Researcher: The target is a ribosome-associated protein from Bacteroidota: MQTIEFLLEGEYIELLKLLKAVNIAQTGGHAKMIVDDELVVRNGEVETRRRAKLVKGDVLVIDEEIEITIV

The starting nanobody, numbered sequentially like the target, is: QVQLVESGGGLVQAGGSLRLSCAASGFTFSERSFGWYRQAPGKQRELVAAINRDGSANYADFVEGRFTISRGNAKNTVYLQMNSLSVEDTAVYYCATIRRLLRINEPDYWGQGTQVTVSS

Predicted complex (target, then binder):
């Protein structure tokens, strides 16, 4: 499993923006497809809200292949 | 046996339109995602547009609203409507099946391609 630490520079980042920022999604449309197909697990639960606000301490697992920790 | 057959390419003047078709067989069409890709001379093959099972679509930034991907489940066909074409759109266009959305640039089955040539 690939692991990524994402440094949060504000109070939160929206899920679609996070997926683009770490180069998992190439465009906003790609990010939407990933979220809508239920590939994002946030803190152990599937996250389908495209604009979910991610904060420090959140752990994302994408398609069981990539783990992202918001730090 | 999976088959993807593209058609609709040709020669067109800049500013013109073309509609590409991709006839699919050998699998359950409605349960697959598809993409259109293109390769210009001397360049790498690149994603143009993708469409998921539910019809939601993703476009490369260079499309800039000019192209529309769609699917006709009754005809087992994927389409690419291309408007406002420019010489930079000249390429061989390929239809492909997408198995994993995280690997949208690594489709699993490719068609043979159809040439699109845009003249000024």
């Amino acid at each position: 499993m690939q692991t990524i630490e994402f440094l949060l520079e504000g109070e939160y980042i929206e899920l679609l923006k996070l997926l683009k920022a770490v180069n998992i999604a190439q465009t906003g449309g790609h990010a939407k497809m990933i979220v809508d197909d239920e590939l994002v697990v946030r803190n152990g639960e599937v996250e389908t809200r495209r604009r979910a606000k991610l904060v420090k301490g959140d752990v994302l697992v994408i398609d069981e292949e990539i783990e992202i920790t918001i730090v | 046996q999976v088959q993807l057959v593209e058609s609709g390419g040709g020669l067109v003047q800049a500013g013109g339109s073309l509609r590409l078709s991709c006839a699919a067989s050998g699998f359950t069409f409605s349960e697959r995602s598809f993409g259109w890709y293109r390769q210009a001379p001397g360049k790498q093959r690149e994603l143009v547009a993708a469409i998921n099972r539910d019809g939601s679509a993703n476009y490369a930034d260079f499309v800039e609203g000019r192209f529309t991907i769609s699917r006709g489940n009754a005809k087992n066909t994927v389409y690419l409507q291309m408007n406002s074409l420019s010489v930079e759109d000249t390429a061989v266009y390929y239809c492909a099946t997408i198995r994993r959305l995280l690997r949208i640039n690594e489709p699993d089955y490719w068609g043979q391609g159809t040439q699109v040539t845009v003249s000024s």

Modeller: All structures and binding outcomes here are computed predictions, not measurements.

Researcher: The first step changes the binder's arginine 100 to asparagine and leucine 102 to arginine, both in CDR3. Does it outperform the start?

Modeller: No, it is predicted to underperform. Arg100 forms salt bridges with target Asp63 and Glu65, while Leu102 rests against target Ile34, Ile62 and Asp63. The variant has no reliable modelled placement. A charge may suit that partly greasy patch poorly, but the edits aren't separated.

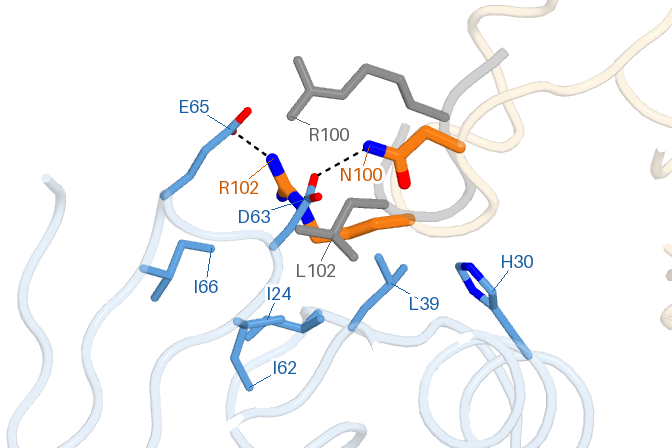
Arginine 100 to asparagine and leucine 102 to arginine near target Ile62, Asp63 and Glu65, with old side chains gray, new ones orange and target residues blue. Here and below, any dashes link polar atoms that lie close in one sampled model; only those that persist from model to model count as bonds in the text.

Researcher: Which way does affinity shift with arginine 53 to tryptophan, in CDR2, plus arginine 100 to tyrosine?

Modeller: Downward, by prediction. Arg53 pairs with target Asp37, so both edits remove positive charges facing acids. That may be the cost, though the new contacts are too uncertain to describe.

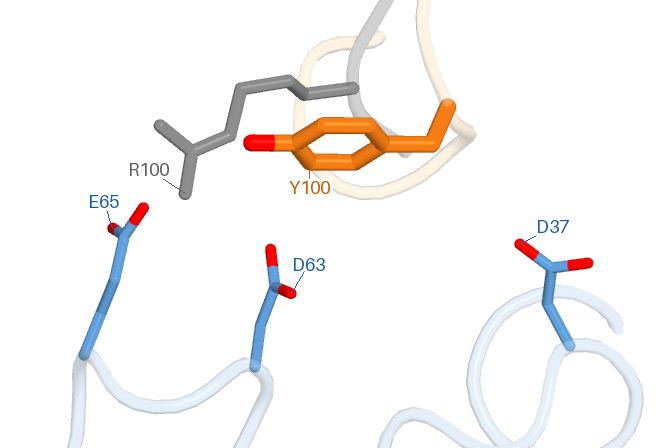
Arginine 100 to tyrosine, overlaid on the earlier pose, with target Asp37, Asp63 and Glu65.

Researcher: Up, down or flat for arginine 100 to serine alone?

Modeller: Predicted binding is flat, so the start remains the best design so far. Serine hardly reaches target Asp63 and Glu65, while binder Leu101 and Leu102 add contacts with target Ile34 and Glu65 respectively. Arg100's salt bridges look dispensable.

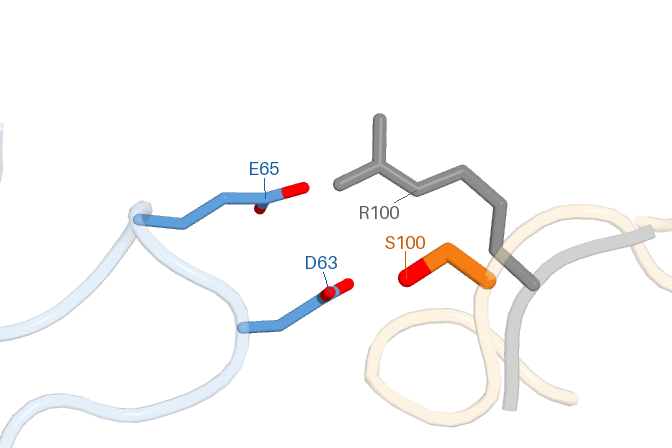
Arginine 100 to serine beside target Asp63 and Glu65.

Researcher: Leucine 102 to phenylalanine with isoleucine 104 to glutamine, in CDR3: good or bad for binding?

Modeller: Bad; binding is expected to drop. Ile104 lies against target His30 in the start, and the variant finds no convincing fit. Either a bulky ring at 102 or a polar amide at 104 could be responsible.

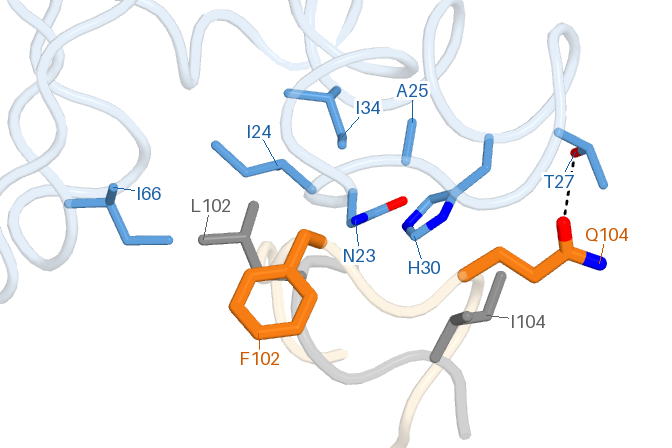
Leucine 102 to phenylalanine and isoleucine 104 to glutamine near target Ile24, His30 and Ile34.

Researcher: What is expected from arginine 53 to lysine with leucine 101 to lysine?

Modeller: Likely impaired binding. Leu101, in CDR3, nestles against target Met33, Asp37 and Leu39, and its backbone hydrogen-bonds to target His30. Lysine may be too polar there, but the variant's placement is uncertain and the edit at 53 could also matter.

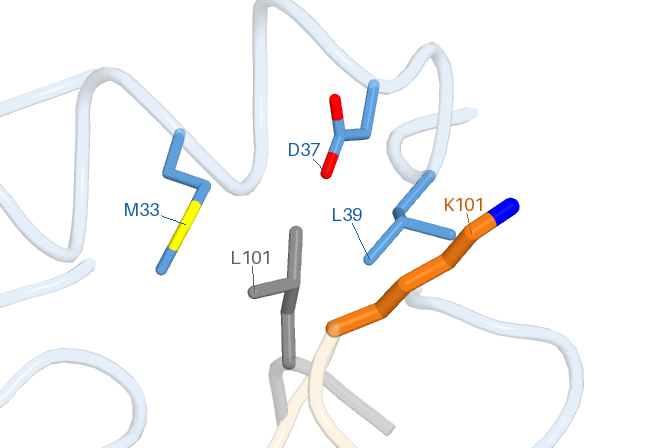
Leucine 101 to lysine among target Met33, Asp37 and Leu39.

Researcher: Is aspartate 54 to tyrosine, in CDR2, tighter or looser?

Modeller: Tighter, by prediction, and it becomes the best design so far. Asp54 has no steady partner, whereas tyrosine lies against target Asp36 and Asp37. Binder Ser56 gains a hydrogen bond to that Asp36, and binder Arg53 one to Asp37's backbone. The edit plausibly adds contact surface while relieving repulsion between acids.

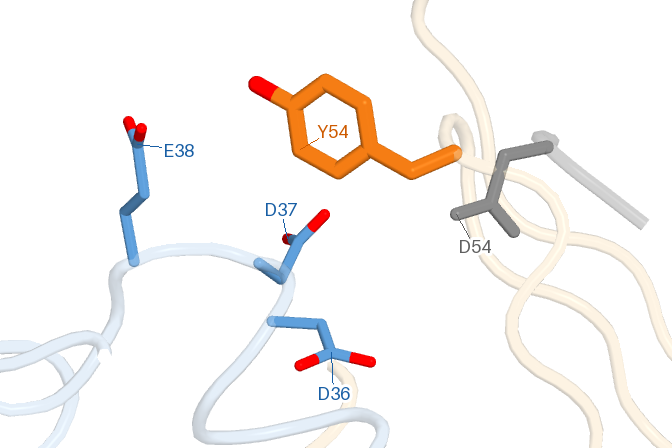
Aspartate 54 to tyrosine beside target Asp36, Asp37 and Glu38.

Researcher: Does asparagine 52 to valine with tyrosine 54 to asparagine outperform that design?

Modeller: No, it underperforms in the model. Valine touches target Met33 and Asp37 but cannot make Asn52's hydrogen bond to the Met33 backbone. Asn54 reaches only target Asp36. Either loss in CDR2 might explain it.

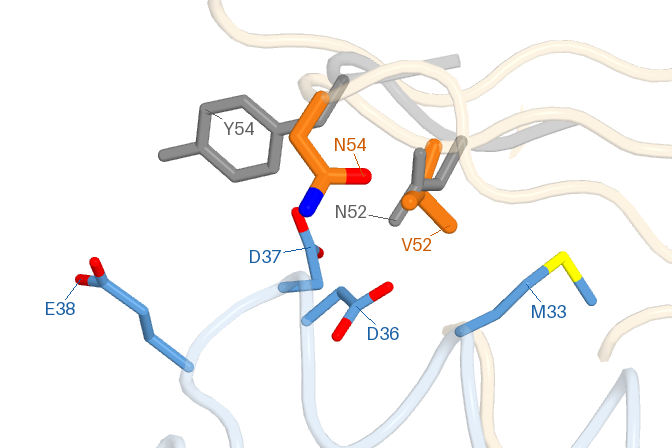
Asparagine 52 to valine and tyrosine 54 to asparagine near target Met33, Asp36 and Asp37.

Researcher: Where does affinity go with asparagine 58 to aspartate, in CDR2, plus isoleucine 104 to leucine?

Modeller: Sharply upward, by prediction, and both edits carry forward. Asp58 keeps the hydrogen bonds to target Thr27 and the His30 backbone but leaves Met33. Leu104 meets target His30, as isoleucine does. Binder Asn52 gains a hydrogen bond to target Asp37, and binder Arg53 a salt bridge to target Glu38. CDR2 may seat better, though this step cannot apportion credit.

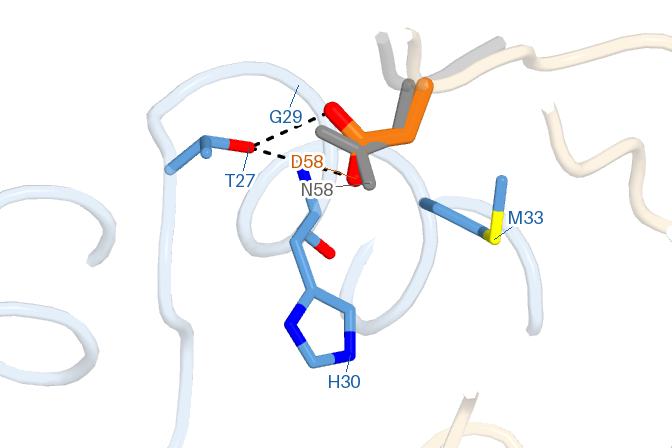
Asparagine 58 to aspartate with target Thr27, Gly29, His30 and Met33.

Researcher: Up, down or flat for alanine 57 to threonine, in CDR2, with arginine 100 to serine?

Modeller: Up in predicted binding, making this the best design so far. Position 57 only grazes target Gly29 and Met33 either way. Ser100 gives up the salt bridges, and binder Leu102 gains contact with target Glu65. Serine alone is neutral in the starting design, and these contacts don't clearly explain the gain.

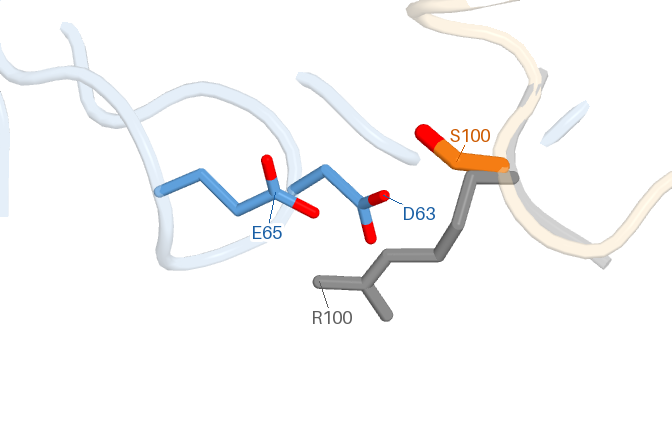
Arginine 100 to serine near target Asp63 and Glu65.

Researcher: Is aspartate 58 to threonine good or bad for binding?

Modeller: Bad; predicted binding falls steeply. Threonine keeps the hydrogen bonds to target Thr27 and His30 and even adds contact with Met33, so the contacts don't account for it. Aspartate's charge or shape may matter.

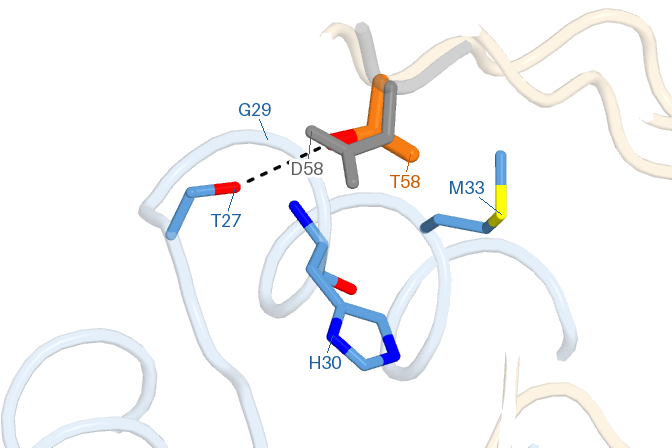
Aspartate 58 to threonine with target Thr27, Gly29, His30 and Met33.

Researcher: What is the expected outcome of threonine 57 to valine?

Modeller: Likely comparable binding, so Thr57 stays. Both similarly shaped side chains only skim target Gly29 and Met33, suggesting the hydroxyl contributes little.

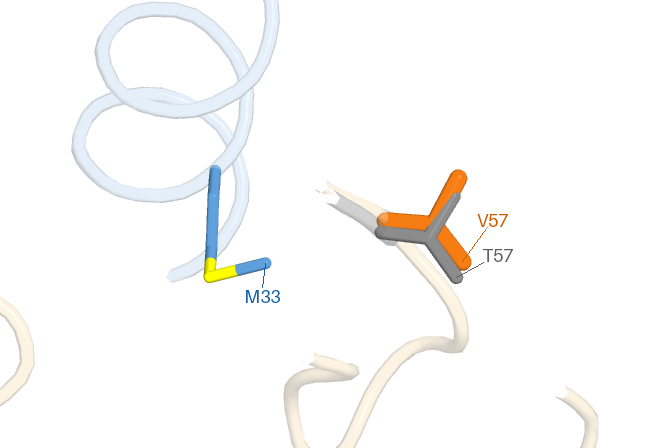
Threonine 57 to valine near target Met33.

Researcher: Tighter or looser with leucine 102 to threonine?

Modeller: Much looser, as modelled. Leucine spans target Ile34, Ile62, Asp63 and Glu65, while threonine touches only target Ile24. Binder Ser100 gains a hydrogen bond to target Asp63, but that apparently cannot replace leucine's hydrophobic packing.

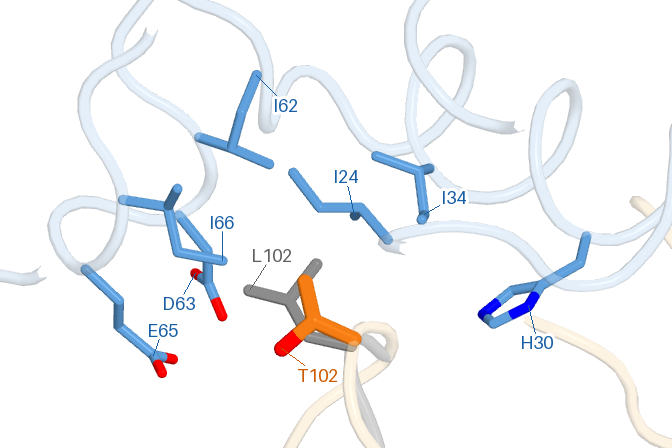
Leucine 102 to threonine among target Ile24, Ile34, Ile62 and Asp63.

Researcher: Does tyrosine 54 to threonine with leucine 104 to tryptophan beat the best design so far?

Modeller: No, it is predicted to bind far worse. Threonine scarcely reaches target Asp36 and Asp37. Tryptophan spreads from target His30 onto Met33, and binder Asp58 loses its hydrogen bond to the His30 backbone. Both lost packing and crowding could contribute.

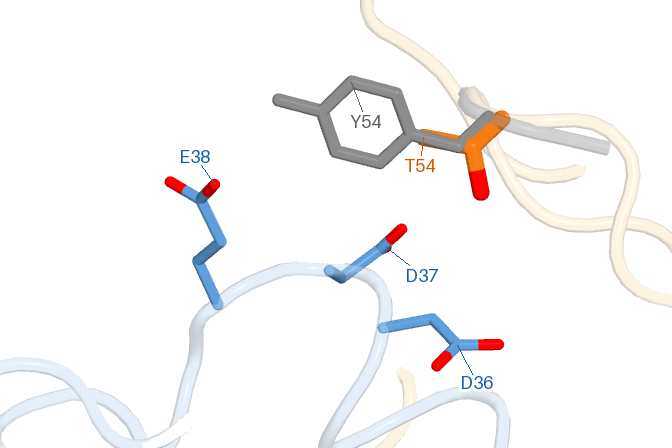
Tyrosine 54 to threonine beside target Asp36, Asp37 and Glu38.

Researcher: Which direction for serine 56 to asparagine, in CDR2, with leucine 104 to phenylalanine?

Modeller: Steeply downward in predicted affinity. Asn56 keeps the hydrogen bond to target Asp36 but loses serine's contact with Met33. Phe104 covers target His30 and Met33, and binder Arg53 and Asp58 lose their bonds to the target backbone. A ring at 104 may disturb CDR2, though neither aromatic edit there comes alone.

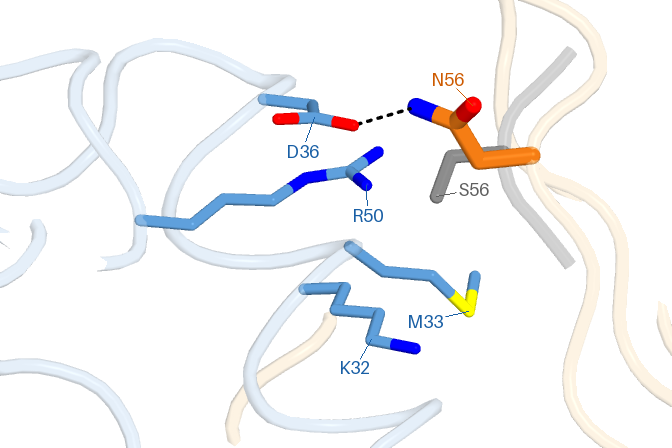
Serine 56 to asparagine near target Lys32, Met33 and Asp36.

Researcher: Aspartate 58 to tyrosine with leucine 102 to lysine: good or bad?

Modeller: Bad, with a large predicted drop and no dependable bound arrangement. A big ring replaces the acid at target Thr27 and His30, and a charge replaces the leucine against target Ile34 and Ile62. Either could be disruptive.

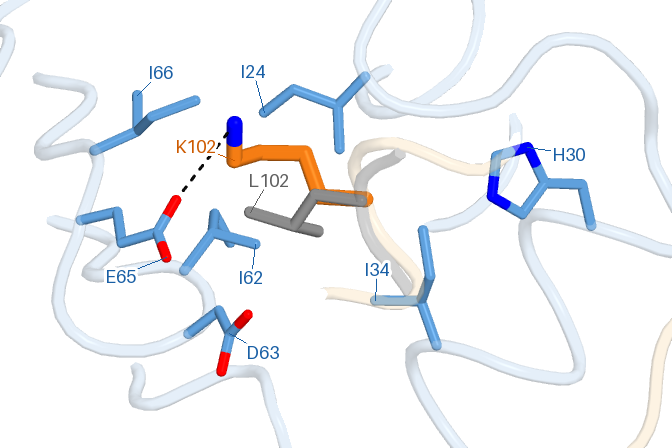
Leucine 102 to lysine among target Ile34, Ile62, Asp63 and Glu65.

Researcher: What should threonine 57 to isoleucine do?

Modeller: Predicted binding is comparable, and Thr57 stays. Even this larger side chain just brushes target Gly29 and Met33, consistent with a tolerant position at the interface's edge.

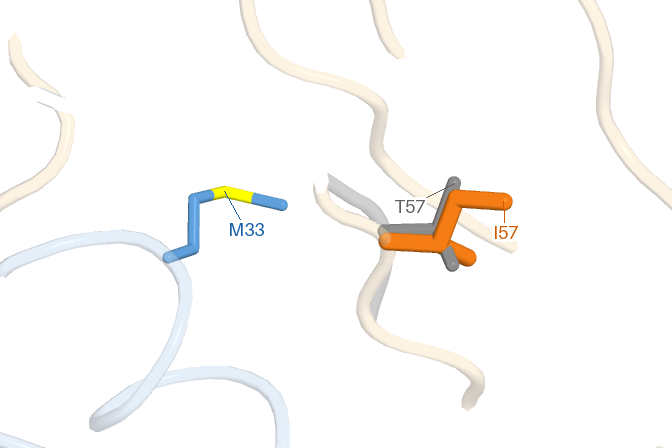
Threonine 57 to isoleucine near target Met33.

Researcher: Is leucine 102 to tyrosine tighter or looser?

Modeller: Far looser, by prediction. Tyrosine hydrogen-bonds to target Glu65 and reaches Ile24 and Ile66, but abandons target Ile34 and Ile62. Binder Asn52 also loses its bond to target Asp37. As with threonine, missing leucine's particular fit seems to outweigh the new contacts.

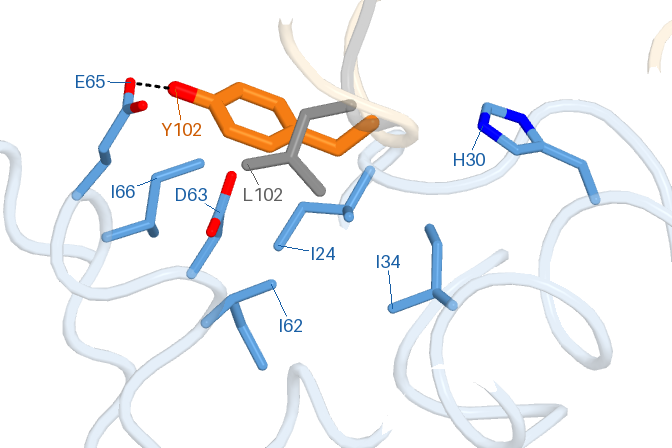
Leucine 102 to tyrosine among target Ile24, Ile34, Ile62, Glu65 and Ile66.

Researcher: Does leucine 104 to isoleucine outperform the best design so far?

Modeller: No, it is predicted to underperform. Both isomers rest on target His30, so the contacts offer no explanation, though branching may affect the fit. This single edit suggests leucine contributes to the earlier gain alongside Asp58.

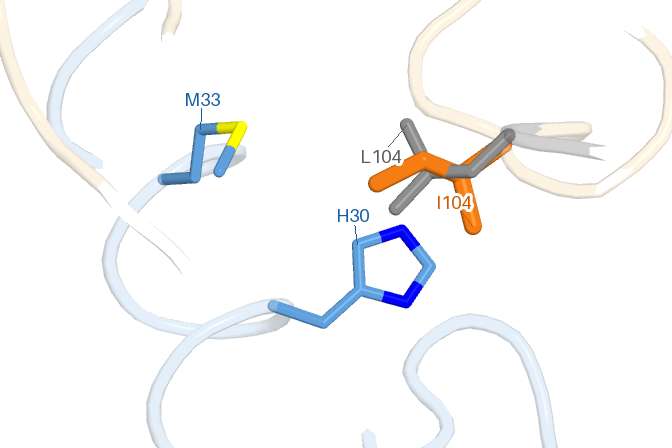
Leucine 104 to isoleucine beside target His30 and Met33.

Researcher: Which design ranks best overall?

Modeller: The one carrying Tyr54, Thr57, Asp58, Ser100 and Leu104. Its interface is confidently modelled, and it is predicted to bind far better than the start: QVQLVESGGGLVQAGGSLRLSCAASGFTFSERSFGWYRQAPGKQRELVAAINRYGSTDYADFVEGRFTISRGNAKNTVYLQMNSLSVEDTAVYYCATIRSLLRLNEPDYWGQGTQVTVSS

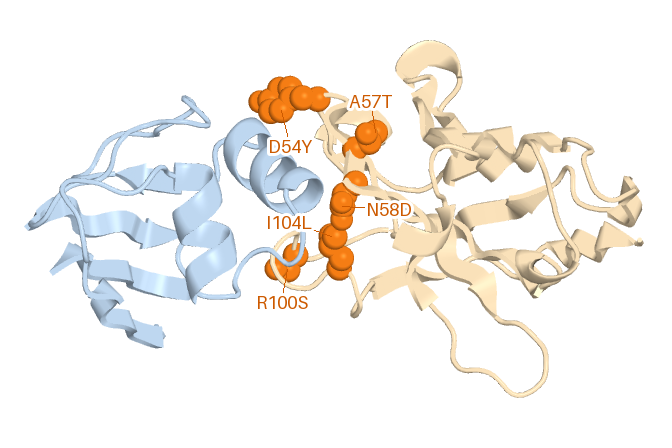
The final complex, with the target pale blue, the binder pale orange and side chains that differ from the start as orange spheres.

Researcher: What does this target want from a binder?

Modeller: In CDR2, the predictions favor Arg53's positive charge and Tyr54's ring against the target's acidic stretch from Asp36 to Glu38, supported by small hydrogen-bonding residues at 52 and 56. They favor aspartate at 58, facing target Thr27 and His30.

In CDR3, they favor leucines: 101 against target Met33 and Leu39, 102 against target Ile34 and Ile62, and 104 against target His30. Binder Arg103 pairs with target Glu65 but is never varied, and the evidence for 52, 53, 56 and 101 comes only from paired edits. Position 57 accepts threonine, valine or isoleucine, and serine suffices at 100.

The predictions disfavor aspartate at 54, threonine at 58, smaller polar or aromatic replacements at 102, and isoleucine at 104. Less certainly, they argue against positive charges at 101 or 102 and rings at 104.